# Substitutions in a minibinder against the HssS kinase domain

The target was the histidine kinase domain of the heme sensor protein HssS from Staphylococcus aureus.

Target sequence: NVSHEIKTPLTHIHHLLSELQQTSDNTLRQQYINDIYTITTQLSGLTTELLLLSELDNHQHLLFDDKIQVDQLIKDIIRHEQFAADEKSLIILADLESINFLGNQRLLHQALSNLLINAIKYTDVGGAIDIALQHSHNNIIFTISNDGSPISPQAEARLFERFYKVSKHDNSNGLGLAITKSIIELHHGTIQFTQSNEYVTTFTITLPNNS

Starting minibinder sequence: MLSPKQKEAVKEFRKKAKKRIAGGAKSIILIPFYDSEKKDYKFEARIDGEEIELEDDFDILEILNK

Co-folded model of the target and the binder:
């Protein structure tokens, strides 16, 4: 499966390079060059995600002893996505309690970033993303909700599978939610997907209050 | 945790923010956070990527008027 996921884009690049060598139309040549850039960027991302999955699968070397200010982590993640928010004319509202959590900061950053990137991708242009971080009894609850088209029950059942894509035109490698789930489970938490209305989707992370 | 009055202000902020986006703004980000020194909530706001300077006791709805 991994071998196939690497070979397909490499075969596509080879085809585009062959077409580029045979084409003198400058507009078409530029389109091929742009496509090659897109595919190589995707392949680089895939490699990074595969290395992370290998690390998560062999987690004996991971330490979960960072004192993480989760509210500040989320603020930094939102700030990093400013360009993406601008491109889609998004409204982002984040209601964040001050919360500390004992875990692996690099991994938690990756998990929460994956969810925001996902929310931006599936929110309609001009739409809104609502983020909440709060205590609930012995748990920390993080939610991220976005406007957008609902996901079919079939897709909903498979969201966290490795290499699963909801749409064929999805530029991701289908690993982000699987990575997120693995990270959250290593922190002894859970992640759930829900759709409260036809057009509102929500991911909910529950972490133990361990600090 | 935001007070009921603060939560209602955020709801009104959402409505006005959608109108400003429709009018051409690139993005609007509002982040309430707890200030442990003052033991009360403060707000960070960014409009079109630029952080909005907030004064003490600032009404969050006025952010959209700047």
């Amino acid at each position: 499966n991994v071998s196939h996921e690497i070979k397909t884009p490499l075969t596509h690049i080879h085809h585009l390079l062959s077409e580029l060598q045979q084409t003198s139309d400058n507009t078409l040549r530029q389109q091929y060059i742009n496509d090659i850039y897109t595919i190589t960027t995707q392949l680089s991302g895939l490699t990074t995600e595969l290395l992370l999955l290998s690390e998560l699968d062999n987690h004996q070397h991971l330490l979960f002893d960072d004192k993480i200010q989760v509210d500040q982590l989320i603020k930094d993640i939102i700030r990093h996505e400013q360009f993406a928010a601008d491109e889609k004319s998004l409204i982002i509202l984040a209601d964040l309690e001050s919360i500390n959590f004992l875990g692996n900061q690099r991994l938690l950053h990756q998990a929460l970033s994956n969810l925001l990137i996902n929310a931006i991708k599936y929110t309609d242009v001009g739409g809104a993303i609502d983020i909440a971080l709060q205590h609930s009894h012995n748990n920390i609850i993080f939610t991220i909700s976005n406007d957008g088209s609902p996901i079919s029950p079939q897709a909903e059942a498979r969201l966290f599978e490795r290499f699963y894509k909801v749409s064929k035109h999805d530029n991701s490698n289908g690993l982000g939610l699987a990575i997120t789930k693995s990270i959250i489970e290593l922190h002894h938490g859970t992640i759930q997907f829900t759709q409260s209305n036809e057009y509102v989707t929500t991911f909910t992370i529950t972490l133990p209050n361990n600090s | 945790m935001l007070s009921p009055k603060q939560k209602e202000a955020v709801k009104e902020f959402r409505k006005k923010a959608k109108k400003r986006i429709a009018g051409g703004a690139k993005s609007i980000i509002l982040i309430p956070f707890y200030d442990s020194e003052k033991k009360d909530y403060k707000f960070e706001a960014r409009i079109d990527g630029e952080e909005i300077e907030l004064e003490d006791d600032f009404d969050i709805l006025e952010i959209l008027n700047k």

All the structures and binding effects reported here come from computed predictions, not measurements.

The first step changed the binder's loop residue Ser27 to Tyr, and I'd call it a heavy loser for predicted binding. Serine had hydrogen-bonded to the target's Gln82 and Asp86 while resting against Ala85 and Asp86. With tyrosine, the binder could not be placed on the target with confidence. A large ring probably did not fit where the small hydroxyl had sat. The starting design remained the baseline, the best design so far.

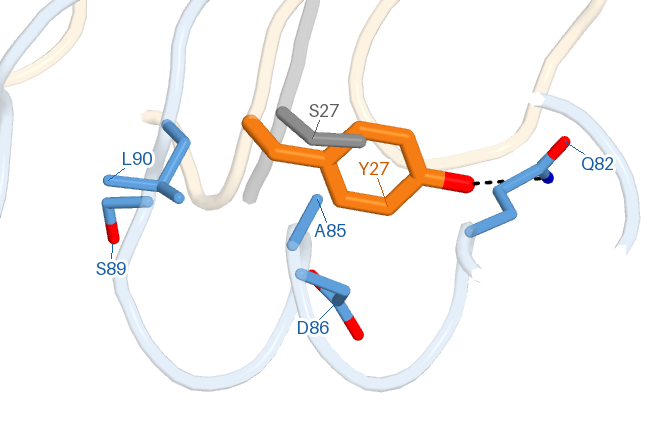
Binder Ser27 to Tyr, with the old side chain in gray, the new one in orange, and target Gln82, Ala85, Asp86, Ser89 and Leu90 in blue. Throughout, dashed lines are the polar contacts of just the one model drawn; a bond that most other predictions lack is treated as absent in the text.

With Ser27 to Ile, the binder was predicted to hold the target far more loosely than the baseline did. No reliable bound arrangement emerged. Isoleucine branches close to the backbone and has no hydroxyl, so it may have crowded the site while giving up the hydrogen bonds to target Gln82 and Asp86. Serine stayed.

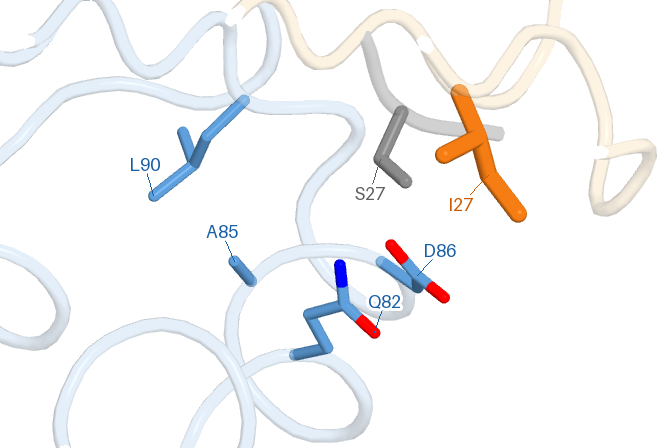
Binder Ser27 to Ile, beside target Gln82, Ala85, Asp86 and Leu90.

Introduced into another binder loop, Gly49 to His was a neutral change for computed binding. Glycine had only grazed the target's Gln82 and Asp86. Histidine lay against both, reached Phe83 and formed a hydrogen bond to Asp86. The added contacts brought no clear benefit, perhaps because losing glycine's backbone freedom offset them, and the substitution was not kept.

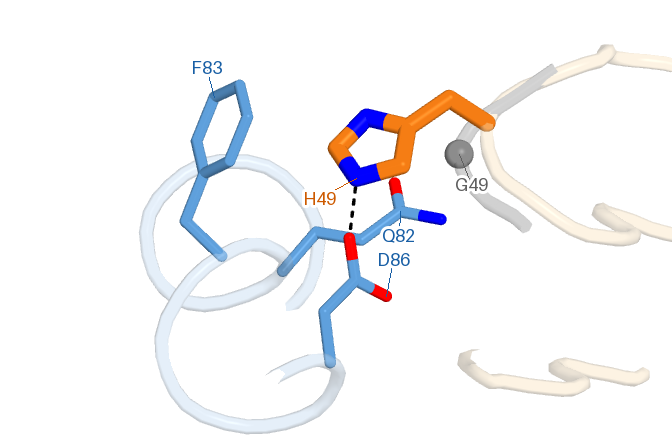
Binder Gly49 to His, beside target Gln82, Phe83 and Asp86.

The predicted outcome of Ser27 to Lys for engagement of the target was a large loss. A positive charge might seem a good partner for the target's Asp86, but serine's close hydrogen bonds gave way to a complex too uncertain to interpret. Tyrosine, isoleucine and lysine differ widely in chemistry and are all larger than serine, which suggests that this loop position needed something small. The baseline was unchanged.

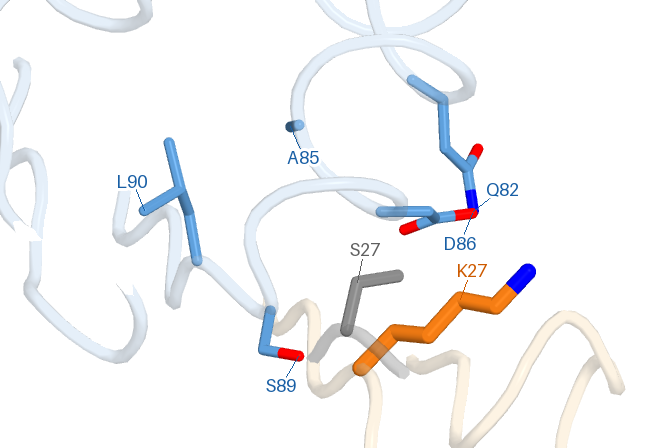
Binder Ser27 to Lys, beside target Gln82, Ala85, Asp86, Ser89 and Leu90.

I'd call the next substitution, Ile31 to Phe in the binder's first strand, neutral for predicted binding. Isoleucine had nestled against the target's Lys75, Ile78, Ala94 and Leu96. Phenylalanine kept those contacts except for Leu96, and elsewhere the salt bridge from binder Lys18 to target Asp147 disappeared. This largely nonpolar patch seemed to accept a bigger hydrophobic group without rewarding it, so isoleucine stayed.

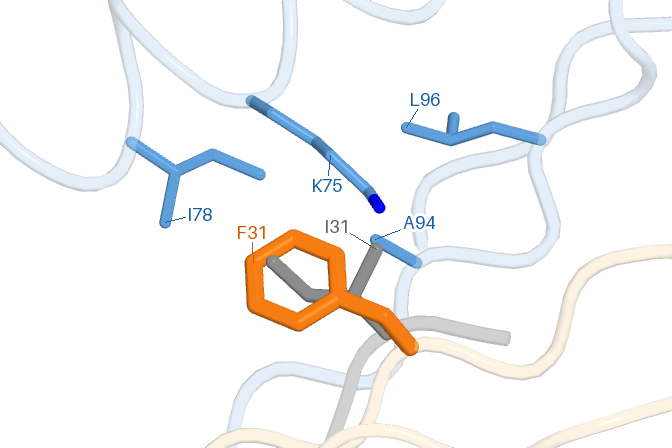
Binder Ile31 to Phe, beside target Lys75, Ile78, Ala94 and Leu96.

As for Arg46 to Glu in the binder's second strand, it was predicted to bind more loosely. Arginine had hydrogen-bonded to target Gln82 while sitting near the like charge of target Arg79. Reversing the charge could in principle have turned repulsion into attraction, but the variant had no dependable placement on the target. One possible reason is that the binder's Glu44 and Glu51 already paired with Arg79, leaving little use for another acid. The substitution was dropped.

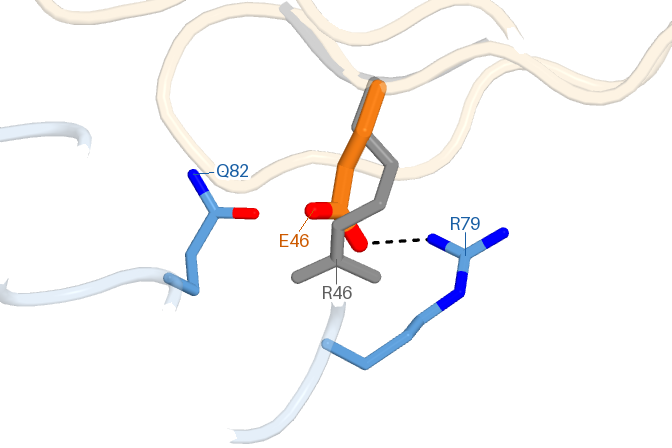
Binder Arg46 to Glu, beside target Arg79 and Gln82.

Introduced into the binder's first strand, Phe33 to Asn was a large improvement for predicted binding. Phenylalanine had made only glancing contact with the target's Lys75 and Leu96. Asparagine settled against Lys75 and hydrogen-bonded to Asp71, Lys75 and the backbone of Leu96. Its binder neighbors joined in: Pro32 and Tyr34 gained backbone hydrogen bonds with target Leu96, and Tyr34 came to rest on target Glu97.

A small amide can both donate and accept hydrogen bonds, which probably suited this polar spot and let the binder's strand pair further along the target's. This design became the baseline.

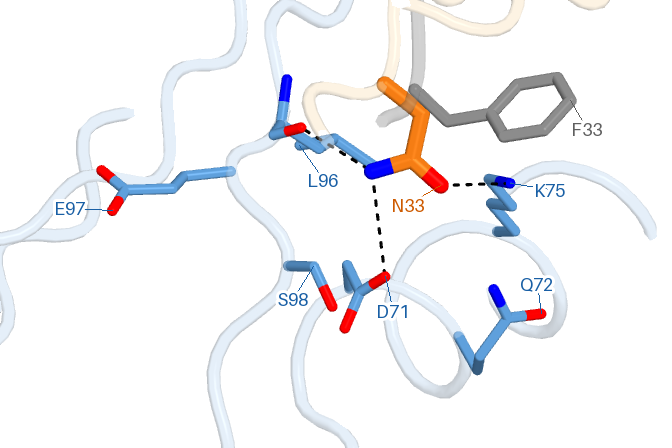
Binder Phe33 to Asn, beside target Asp71, Gln72, Lys75, Leu96, Glu97 and Ser98.

The outcome of Ala17 to Ile, in the binder's first helix, was a large loss in modelled engagement. Alanine's methyl group had sat against the target's Ile91, and with isoleucine there was no trustworthy bound structure. The helix probably lay too close to the target to admit a branched side chain, even a hydrophobic one facing a hydrophobic partner. Alanine was retained.

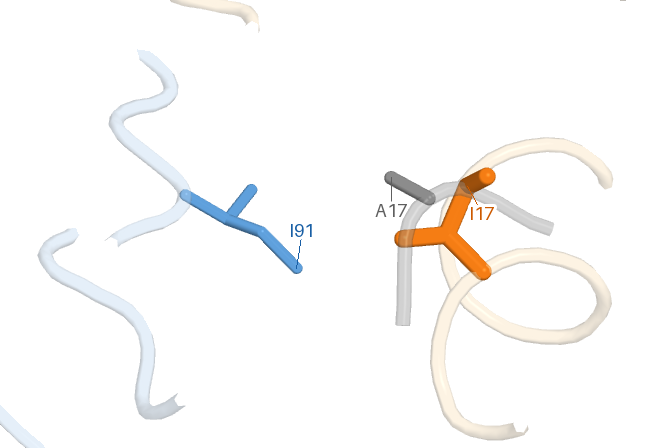
Binder Ala17 to Ile, with the variant laid onto the earlier design's pose, beside target Ile91.

I'd call Ile29 to Tyr, in the binder's first strand, a loser for predicted binding by a wide margin. Tyrosine kept isoleucine's contacts with target Ile78 and Ile92 and added Gln82. Binder Arg14 also gained a salt bridge to target Asp147, and binder Ser27 met target Leu90. However, Ser27 lost its hydrogen bond to Gln82, while the binder's Leu30 and Ile31 lost their packing against target Leu93 and Leu96, respectively. The bulky ring appeared to disturb the fit on either side of it, and it was not carried forward.

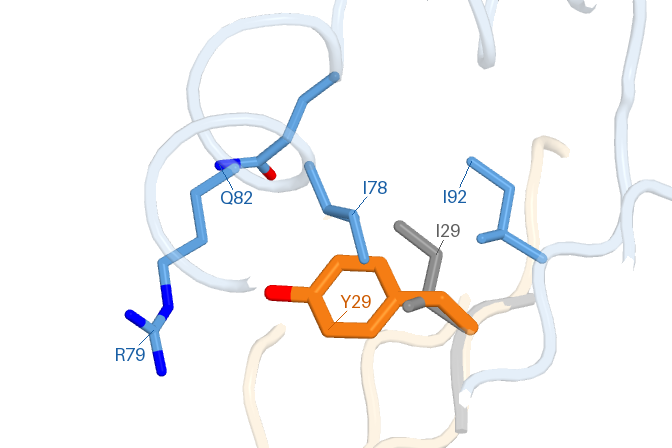
Binder Ile29 to Tyr, beside target Ile78, Arg79, Gln82 and Ile92.

With Asp48 to Arg, a loop substitution, the binder was expected to bind far more loosely. Aspartate had just brushed the target's Gln82 and Asp86, and arginine found no lasting partner. Binder Ser27 gained a backbone hydrogen bond to target Asp86, but binder Pro32 and Asn33 lost their bonds to the backbone of target Leu96, and Asn33 also let go of target Asp71. The damage thus seemed to arise away from the substitution, by a route the contacts did not reveal. Aspartate stayed.

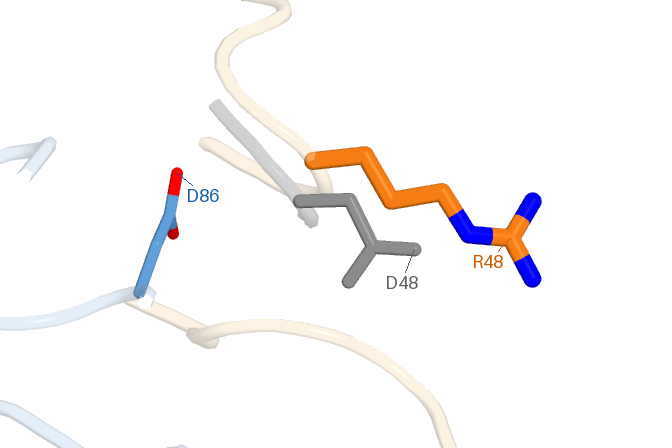
Binder Asp48 to Arg, beside target Asp86.

Introduced into the binder's first strand, Ile31 to Asp was a major setback for computed binding. In the baseline, isoleucine lay against the target's Lys75, Ala94 and Leu96, whereas the aspartate variant could not be positioned reliably. Burying a charge on this patch probably cost more than any pairing with Lys75 could repay, a reading consistent with the earlier tolerance of phenylalanine. The baseline stood.

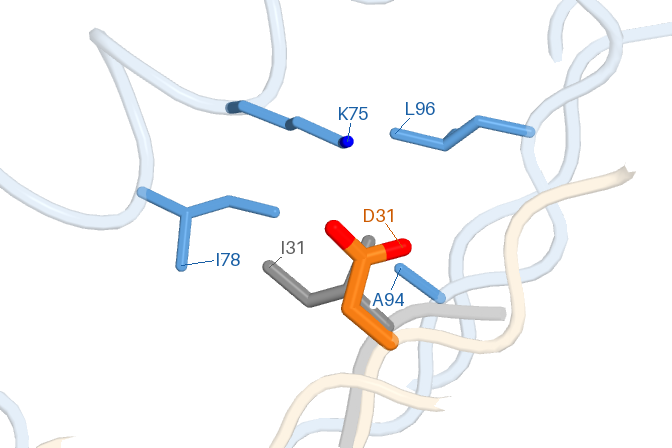
Binder Ile31 to Asp, beside target Lys75, Ile78, Ala94 and Leu96.

The predicted outcome of Arg46 to Tyr in the binder's second strand was essentially no change. Tyrosine gave up the hydrogen bond to target Gln82, but it leaned against target Arg79 without the repulsion between like charges. Those effects may have cancelled. Alongside the glutamate result, this suggested that the position could do without a positive charge more easily than it could take a negative one. Arginine was kept.

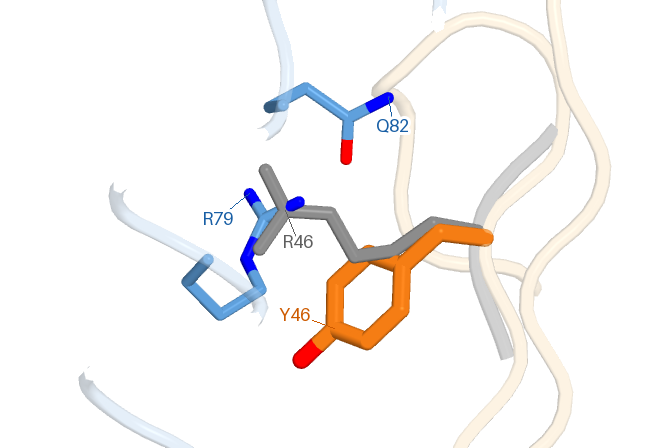
Binder Arg46 to Tyr, beside target Arg79 and Gln82.

I'd call Asn33 to Trp on the binder a big loser for predicted binding. Tryptophan still touched the target's Lys75 but made none of asparagine's hydrogen bonds. Next door, binder Tyr34 lost its backbone bonds to target Leu96 and Ser98, along with its contact with Glu97. Like the original phenylalanine, a large aromatic group seemed to keep the ends of the strands apart. Asparagine remained.

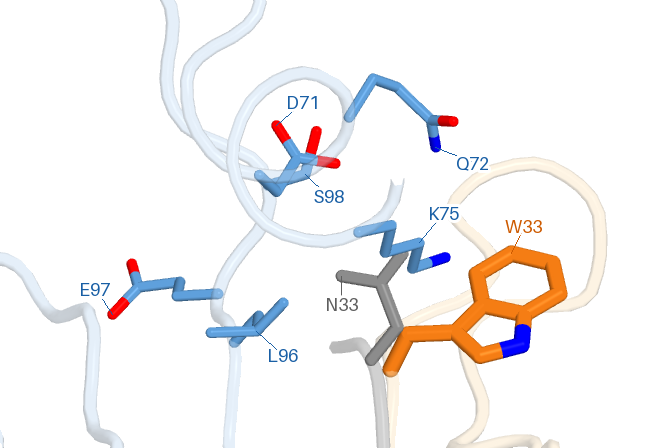
Binder Asn33 to Trp, beside target Asp71, Gln72, Lys75, Leu96, Glu97 and Ser98.

As for Arg14 to Gln in the binder's first helix, it was predicted to bind much like the baseline. Glutamine kept the contact with target Leu93 and replaced the salt bridge to target Asp130 with a hydrogen bond. The binder's Val10 and Pro32 moved into contact with Leu93 as its Phe13 moved out. A neutral polar side chain was apparently enough here, but it offered no advantage and was not adopted.

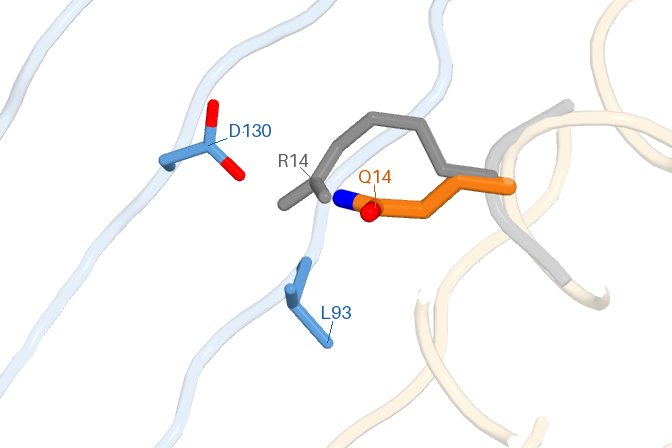
Binder Arg14 to Gln, beside target Leu93 and Asp130.

Introduced into the binder's first strand, Leu30 to Val was a large setback for modelled binding. Valine preserved the backbone hydrogen bonds to target Ile92 and Ala94 and still touched Leu93. Only the contact between binder Arg14 and target Leu93 vanished, which hardly explains so large an effect. The shorter side chain may have left a gap between the binder's strand, its helix and the target. Leucine stayed.

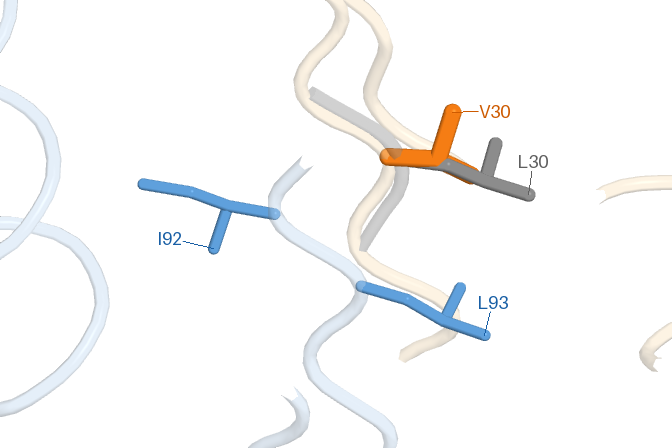
Binder Leu30 to Val, beside target Ile92 and Leu93.

The outcome of Pro32 to Ala, in the same binder strand, was an improvement in predicted engagement. Proline had formed a backbone hydrogen bond with target Leu96, and alanine kept it while also bonding to target Ala94. Proline has no backbone NH to donate, so restoring that group probably filled a gap in the strand pairing.

Binder Asn33 also gained a hydrogen bond to target Gln72. In exchange, the binder lost Lys18's salt bridge to target Asp147, Tyr34's backbone bond to target Ser98 and Glu44's packing against target Lys75. The design with Ala32 and Asn33 became the baseline.

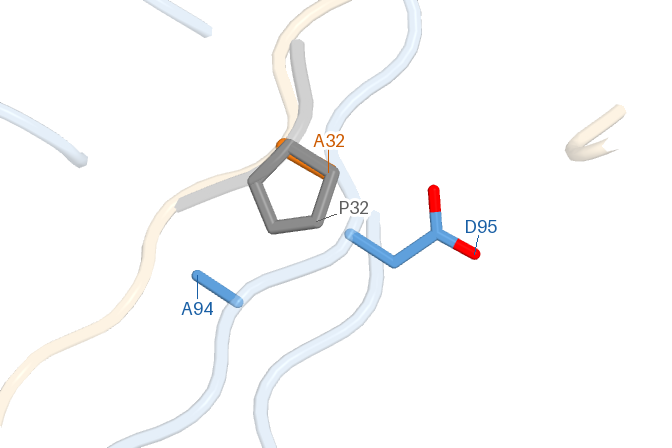
Binder Pro32 to Ala, beside target Ala94 and Asp95.

I'd call Asn33 to His on this baseline a loser for predicted binding. Histidine kept the hydrogen bond to target Asp71 and lay against Asp71 and Leu96, but it lacked asparagine's bonds to Gln72, Lys75 and the Leu96 backbone. Binder Tyr34 also left target Glu97. A restored salt bridge from binder Lys18 to target Asp147 and a new hydrogen bond from binder Tyr41 to target Asp95 did not make up the difference. Even a polar ring seemed unable to match the compact amide, so asparagine was kept.

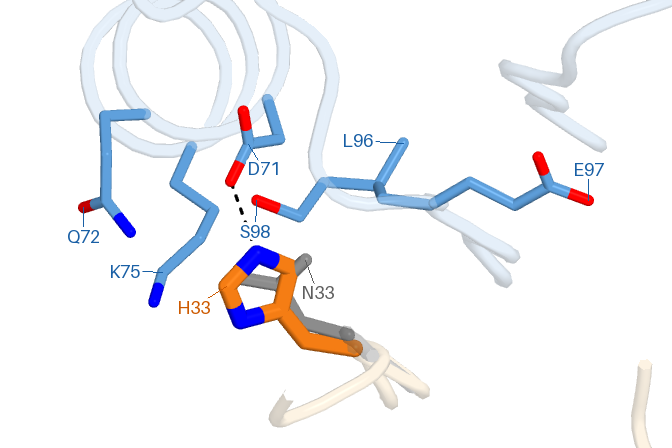
Binder Asn33 to His, beside target Asp71, Gln72, Lys75, Leu96, Glu97 and Ser98.

With Ser36 to Glu, in the loop after its first strand, the binder was predicted to bind about as well as the baseline. Serine had made no consistent contact with the target, while the longer glutamate reached target Ser98. A touch at the rim of the interface, with no salt bridge, was probably worth little, and the substitution was left out.

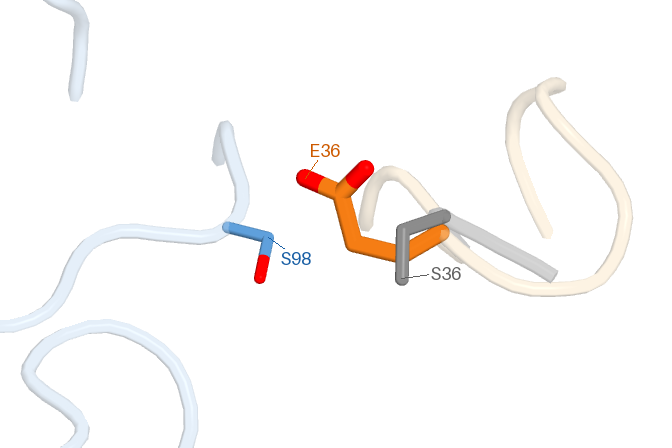
Binder Ser36 to Glu, beside target Ser98.

The best design overall carried Phe33 to Asn and Pro32 to Ala. It was predicted to bind far better than the starting design, and its interface was modelled with confidence.

Final sequence: MLSPKQKEAVKEFRKKAKKRIAGGAKSIILIANYDSEKKDYKFEARIDGEEIELEDDFDILEILNK

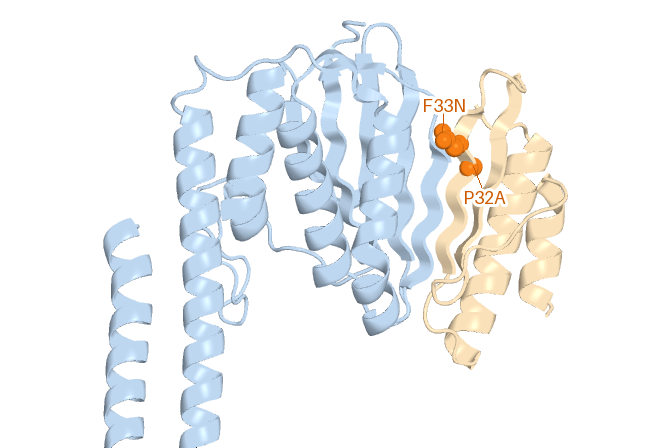
The whole final complex, with the target in pale blue, the binder in pale orange and the side chains that differ from the start as orange spheres.

Against this target, the predictions favored a binder strand that paired backbone to backbone with the target's strand from Leu90 to Leu96. The binder's Ile28, Leu30, Ala32 and Tyr34 carried that pairing, and position 32 did better with an available backbone NH than with proline. At position 33, a small amide able to reach target Asp71, Gln72, Lys75 and the Leu96 backbone beat every ring tried.

Around that strand, the predictions favored a close fit. On the binder, this meant a small hydrogen-bonding serine at 27 facing target Gln82 and Asp86, alanine at 17 against target Ile91, isoleucine at 29 against target Ile78 and Ile92, leucine at 30 against target Leu93, and a hydrophobic side chain at 31. Binder Glu44 and Glu51 paired with target Lys75 and Arg79, though neither was varied. Binder positions 14, 36, 46 and 49 each accepted a substitution without benefit.

The changes the predictions disfavored were added bulk at binder positions 17, 27, 29 and 33, shortening Leu30 to valine, an acid at 31 or 46, and arginine at 48. Extra contacts at the rim did little for predicted binding, and both gains came with more complete pairing of the strands.